A lone tryptophan, set on a strand, is the only strand residue in this binding site on a bacterial YbjN domain-containing protein. The rest of the site is a helix with charged, polar and nonpolar side chains, and the loop that follows it. Every structure and binding outcome here comes from prediction, and none has been measured.

The target sequence: MSDALGRTVESIQKAITQVVLERGWALTQLPGKLIWSLALRGERTYACYIQIEPEEGRTVFYGVVPGTVPEPARTDAAVAITAINYGLAVGKFELDLTDGELRFSNGIDVTGTVLDPVVYARLVDHVISMLDAYVPTLSSRLALEG

The starting design, a 66-residue minibinder: MSDEELAEETRKILLAVLKILDSMRDSGDITEDIYDKGMKRIIEILMNKDPEEAYNKAVEFYNFLQ

Co-folded model of the target and the binder:
């Protein structure tokens, strides 16, 4: 059981490493965590994070919407992203109600199998594509700060 | 070389190392176990917080495989 999960986590690390090297990404690891920060350029530059969840056999990638939602607008932001998310097959916008951070996250559970680096690259590209598509509207409609 | 330039060169070297390891596994020249150890070494170098040390280790690994 732990060996199979260990193989799953190793396959995630290999796929991520291959994409990182091929794409030329610069990563900084958060101390003591399986989370790496990086900046990726779509229509604009996004702060992004790679996270591995070894006990769940999965990886999550998310990119942060520039700025934060001011407290008076957070309920409207929650309604807006709920409406957007309902139409999505994969991935979701997330709002942190305590500080107003918006992000788009995408992930995959590969327990019992391997993560293909092409699949991982597409998972990341989807996040950037969604940010490119929605950040202009979210920024203007919600009066994002910062 | 700046820290960013060292890190970029390190990534280029590690990509070359990865391609060599892939070729050696595909040709049967190394076992899956040896390939996995090579991948772990790439990851350790990539995560090294000291850019000069990471660069030196990447060059060392590349030269070892030649």
């Amino acid at each position: 059981m732990s060996d199979a999960l260990g193989r799953t986590v190793e396959s995630i690390q290999k796929a991520i490493t291959q994409v990182v090297l091929e794409r030329g990404w610069a990563l900084t690891q958060l101390p003591g965590k399986l989370i790496w920060s990086l900046a990726l350029r779509g229509e604009r530059t996004y702060a992004c994070y790679i996270q591995i969840e070894p006990e769940e056999g999965r990886t999550v990638f998310y990119g942060v919407v520039p700025g934060t939602v001011p407290e008076p607008a957070r309920t409207d932001a929650a309604v807006a992203i709920t409406a957007i998310n309902y139409g999505l097959a994969v991935g979701k916008f997330e709002l942190d109600l305590t500080d107003g951070e918006l992000r788009f996250s995408n992930g995959i559970d590969v327990t019992g199998t391997v993560l293909d680096p092409v699949v991982y690259a597409r998972l990341v590209d989807h996040v950037i594509s969604m940010l490119d598509a929605y950040v202009p509207t979210l920024s203007s409609r919600l009066a994002l700060e910062g | 070389m700046s820290d960013e330039e060292l890190a970029e060169e390190t990534r280029k070297i590690l990509l070359a190392v990865l391609k060599i390891l892939d070729s050696m596994r595909d040709s049967g020249d190394i076992t899956e176990d040896i390939y996995d150890k090579g991948m772990k070494r790439i990851i350790e170098i990539l995560m090294n917080k000291d850019p000069e040390e990471a660069y030196n280790k990447a060059v060392e690994f590349y030269n070892f495989l030649q």

On the binder's first helix, R11 lies against target L21 and loop residues G24 to A26, while L14, L15 and L18 cover target Q18, L21 and E22. On its second, D36 and K40 form salt bridges with target K14 and E10, M39 rests on K14, I43 on Q13 and T17, and M47 on the tryptophan, W36. Each mutant is made from, and compared with, the best design so far, called the reference.

With D36→F, in the binder's second helix, interaction with the target is predicted to be strongly disfavoured. The aspartate pairs with target K14, although it also sits near the like charge of target E10. Phenylalanine removes both attraction and repulsion, and the mutant cannot be placed on the target with confidence. The salt bridge probably outweighs the repulsion.

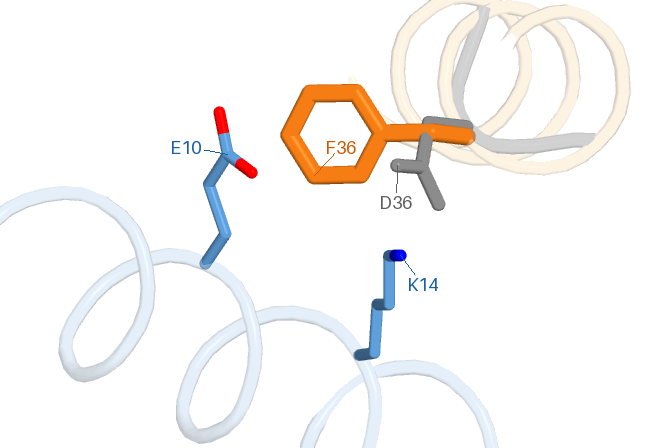
D36→F laid onto the reference's pose near target E10 and K14, with the old side chain gray, the new one orange and target residues blue. Here and below, any dashes link polar atoms that lie close in one sampled model; the text follows the consensus of the predictions, so the two can differ.

I43→Y, further along that helix, is a probable improvement. Isoleucine leans on target Q13 and T17, whereas tyrosine lies against Q13 and W36 and hydrogen-bonds to both. A ring tipped with a hydroxyl seems to suit this partly aromatic, partly polar patch. Binder M47 also gains contact with target L27, while binder R11 loses a hydrogen bond to the backbone of target W25. This mutant becomes the reference.

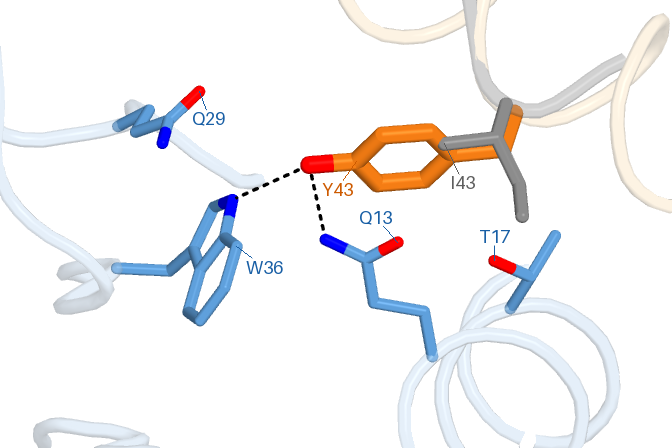
I43→Y with target Q13, T17, Q29 and W36.

According to the prediction, L18→Q in the first helix makes the binder much worse at holding the target. The leucine nestles against target Q18 and L21, and with glutamine no reliable binding arrangement emerges. The two side chains are similar in size, so the likely cost is putting an amide where a nonpolar surface is needed.

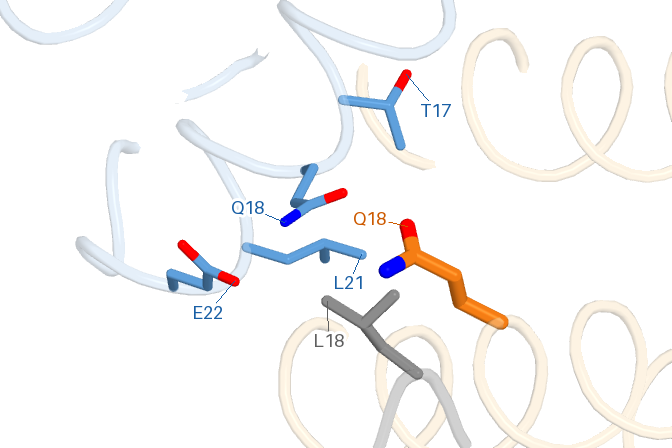
L18→Q with target T17, Q18, L21 and E22.

As for M47→L in the second helix, modelled binding suffers badly. Both side chains touch target L27 and W36. Elsewhere, binder R11 and Y35 gain contact with target G24 and K14, and binder D36 comes near the like charge of target E10. These small shifts do not readily explain so large a loss.

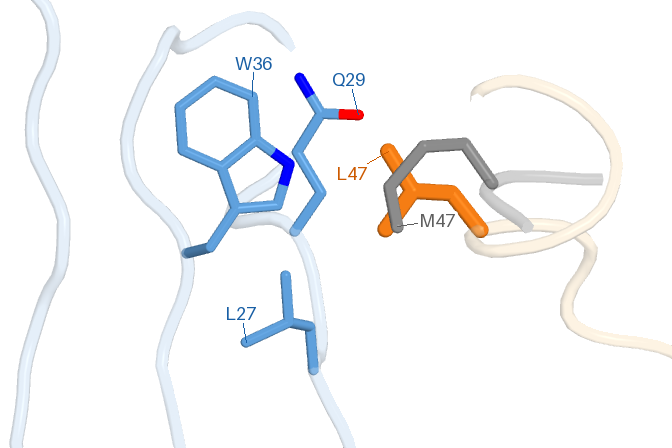
M47→L with target L27, Q29 and W36.

Under the K40→D swap, also in the second helix, interaction is expected to be disfavoured. Lysine forms a salt bridge with target E10, which the short, negative aspartate cannot do. It only grazes target K14, apparently too little to make up for the lost pairing.

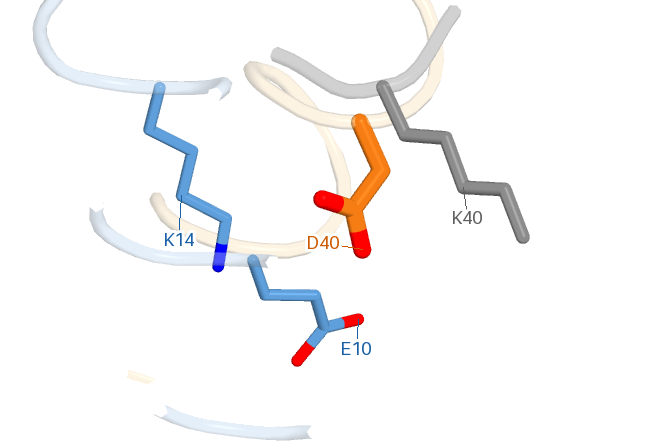
K40→D with target E10 and K14.

Y43→L is a probable impairment, and a large one. Tyrosine's packing and hydrogen bonds with target Q13 and W36 give way to a contact with T17. Among other shifts, binder L15 loses target L21 and binder D36 approaches target E10. Like the original isoleucine, leucine seems to lack the reach and the polar tip that this patch rewards.

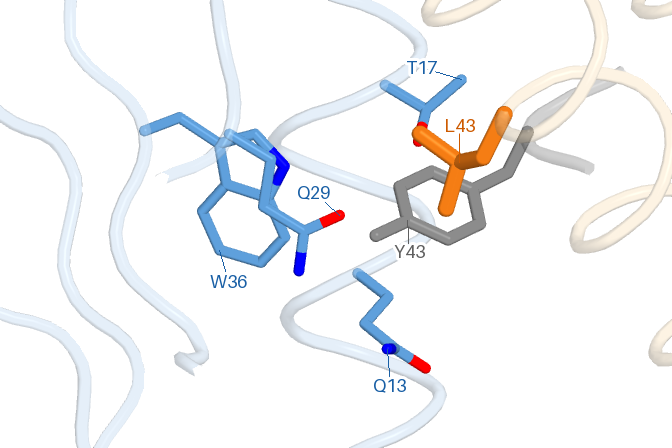
Y43→L with target Q13, T17, Q29 and W36.

The prediction has L15→Y, in the first helix, leaving the binder far less able to hold the target. Tyrosine touches the same target residues as leucine, L21 and E22, and binder L46 gains target V20. However, binder M39 leaves target T17, K40 loses its salt bridge to E10, and Y43 its hydrogen bond to W36. The larger ring may shift the whole binder, at the second helix's expense.

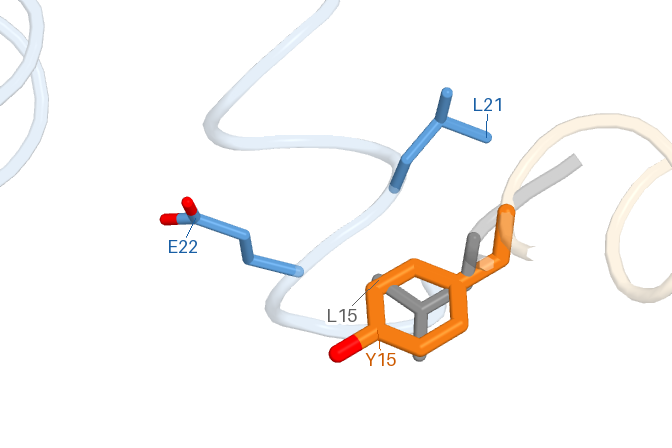
L15→Y with target L21 and E22.

In the case of K40→P, computed binding suffers. The salt bridge with target E10 disappears, and proline makes no lasting contact of its own. Binder R11 gains target L21 and G24, while binder M39 loses target T17. Proline lacks the backbone hydrogen that a helix relies on, so distortion may add to the loss of charge.

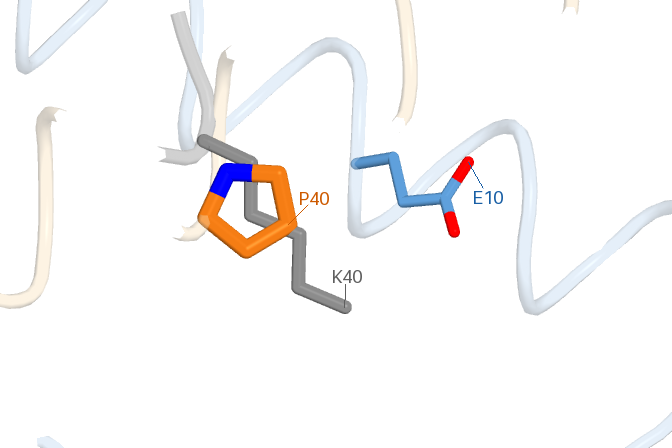
K40→P with target E10.

With K40→Y, the predicted interaction is disfavoured. Tyrosine finds no stable partner in place of target E10, and binder Y43 loses its hydrogen bond to target W36. Acidic, rigid and aromatic replacements all fall short here, which points to their shared loss, the salt bridge, as the likely cause.

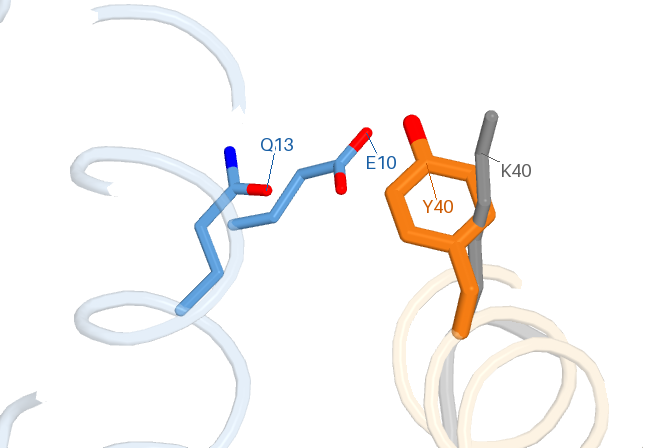
K40→Y with target E10 and Q13.

L15→V comes out as a probable severe impairment. Leucine spans target L21 and E22, whereas the valine mutant settles into no trustworthy position. Valine is shorter and branches next to the backbone, which helices tolerate less well. Taken with the tyrosine result, this suggests that position 15 needs a particular size and shape as well as a nonpolar surface.

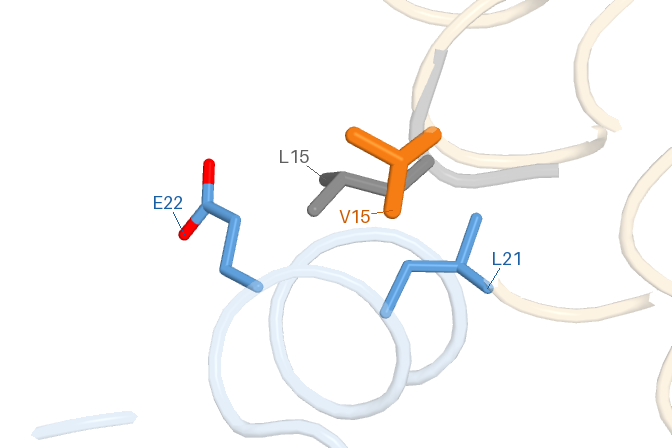
L15→V with target L21 and E22.

By the prediction, A54→G in the third helix makes the binder better at holding the target. Neither residue keeps contact with the target, but binder K19 gains a salt bridge with target E22, and binder Y43 a hydrogen bond to target Q29. Removing a methyl group may let the helices settle differently, though the contacts do not show how. The swap joins Y43 in the reference.

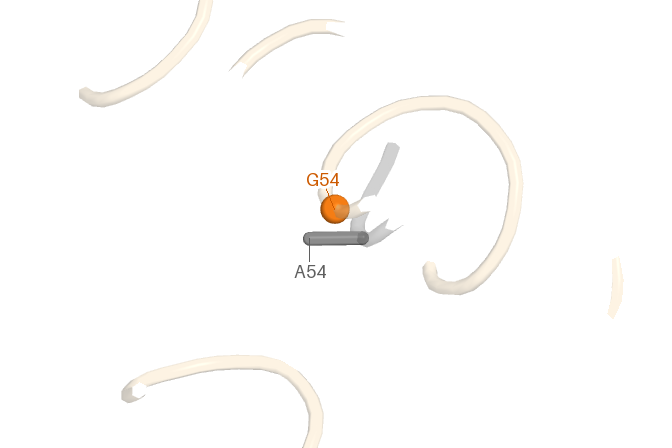
A54→G, with no target residue near enough to draw.

On D22→Q, in the first helix, modelled binding improves greatly. Aspartate has no consistent partner, and glutamine only brushes target Q18 and E22. Binder I42 gains target T17, while binder E32 loses a salt bridge with target K14, K40 its packing against E10, and Y43 its hydrogen bond to Q29. That exchange hardly accounts for the gain, which may instead come from removing a negative charge near target E22. The swap is carried forward.

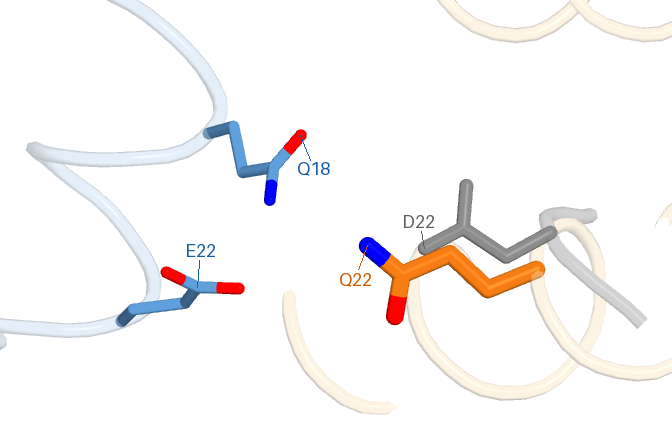
D22→Q with target Q18 and E22.

Under Y43→E, interaction is expected to be heavily disfavoured. In the current reference the tyrosine rests on target Q13, and with glutamate the complex has no dependable arrangement. Glutamate lacks the ring's broad face and is costly to strip of water, so polarity alone appears not to serve here.

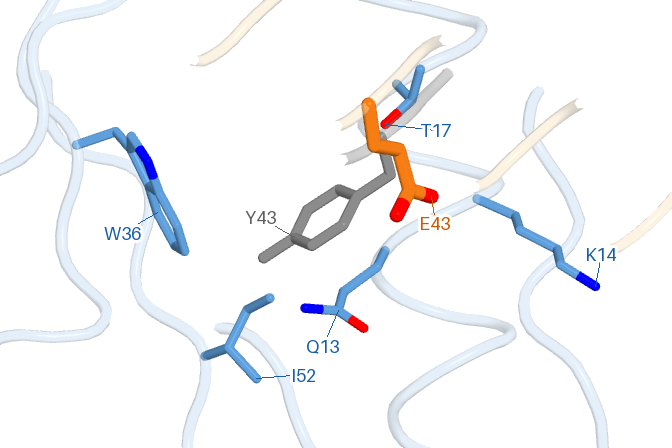
Y43→E with target Q13, K14, T17, W36 and I52.

R41→M, in the second helix, is a probable wash. Neither arginine nor methionine engages the target in any sustained way. Consecutive residues in a helix point about a hundred degrees apart, which may be why this position tolerates a swap when neighbouring K40 does not. The reference keeps R41.

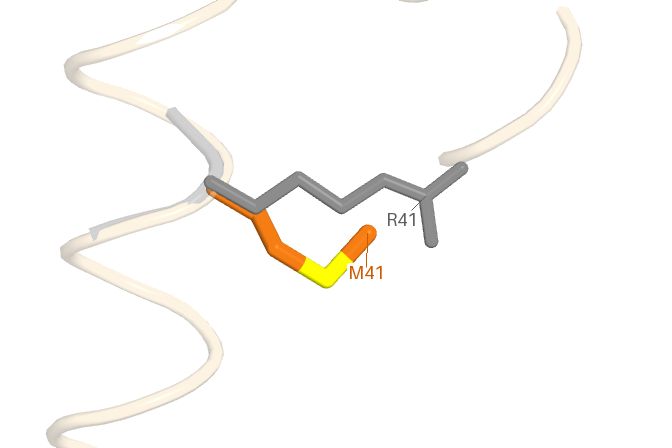
R41→M, with no target residue near enough to draw.

According to the prediction, M47→L on this updated reference makes the binder much worse at holding the target. Both side chains touch target W36, although binder I42 loses target T17. Again the contacts explain little. Methionine's longer, flexible, sulfur-bearing chain may fit the tryptophan ring in a way that branched leucine cannot.

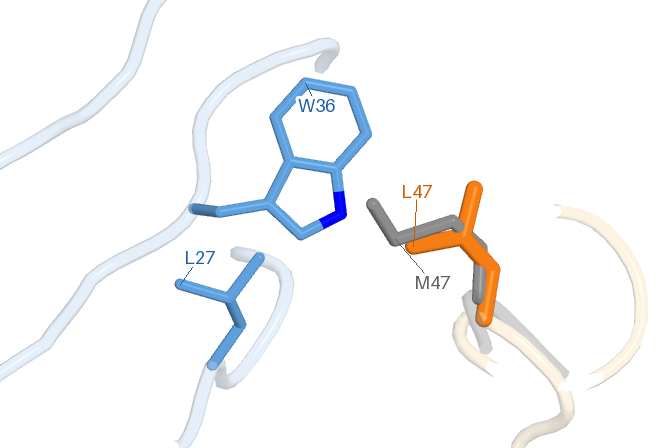
M47→L with target L27 and W36.

When Y43→L is made on the same reference, computed binding suffers greatly. Leucine now touches target Q13 just as tyrosine does, while binder I42 loses target T17. Tyrosine is preferred even without its earlier hydrogen bonds, which suggests that the ring's size and shape matter in themselves.

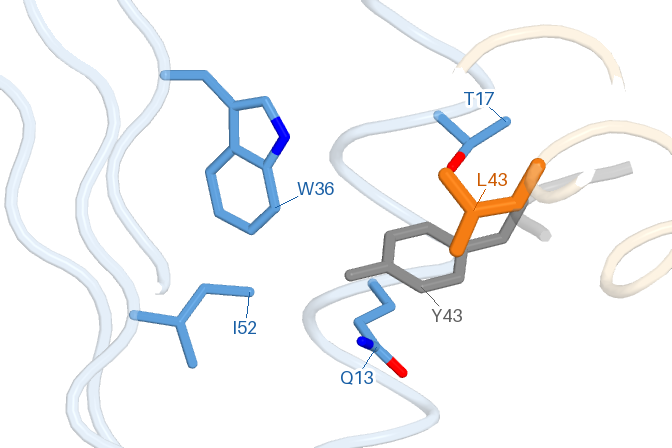
Y43→L with target Q13, T17, W36 and I52.

The best design overall carries D22→Q, I43→Y and A54→G. It is predicted to bind far better than the start, and its interface is modelled with confidence.

Its sequence: MSDEELAEETRKILLAVLKILQSMRDSGDITEDIYDKGMKRIYEILMNKDPEEGYNKAVEFYNFLQ

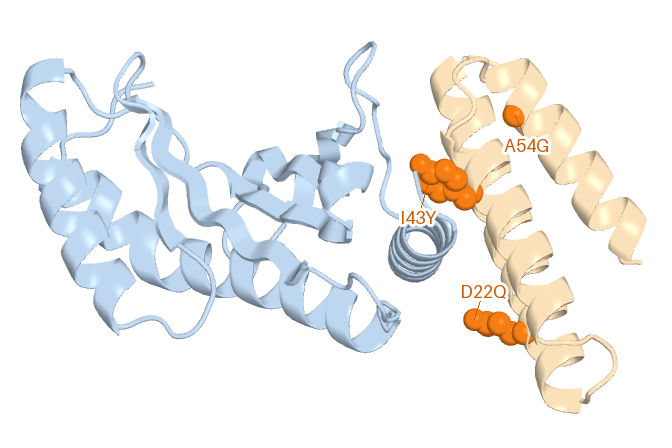
The final complex, with the target pale blue, the binder pale orange and side chains that differ from the start as orange spheres.

Against this target, the predictions favour a nonpolar centre flanked by matched charges. Binder leucines 14, 15 and 18 gather around target L21, while binder M39 and I42 cover target T17. Around them, binder K19, D36 and K40 pair with target E22, K14 and E10, respectively. Of the side chains tried, tyrosine is preferred at binder position 43, against target Q13, and methionine at 47, against target W36. Neutral glutamine at 22 and glycine at 54 also help, with little or no direct contact.

The predictions argue against giving up the charges at binder positions 36 and 40, putting a polar amide at 18, using a bulkier or shorter side chain at 15, or placing an acid at 43. They also disfavour leucine at 43 or 47, even where it touches the same target residues as the side chain it replaces.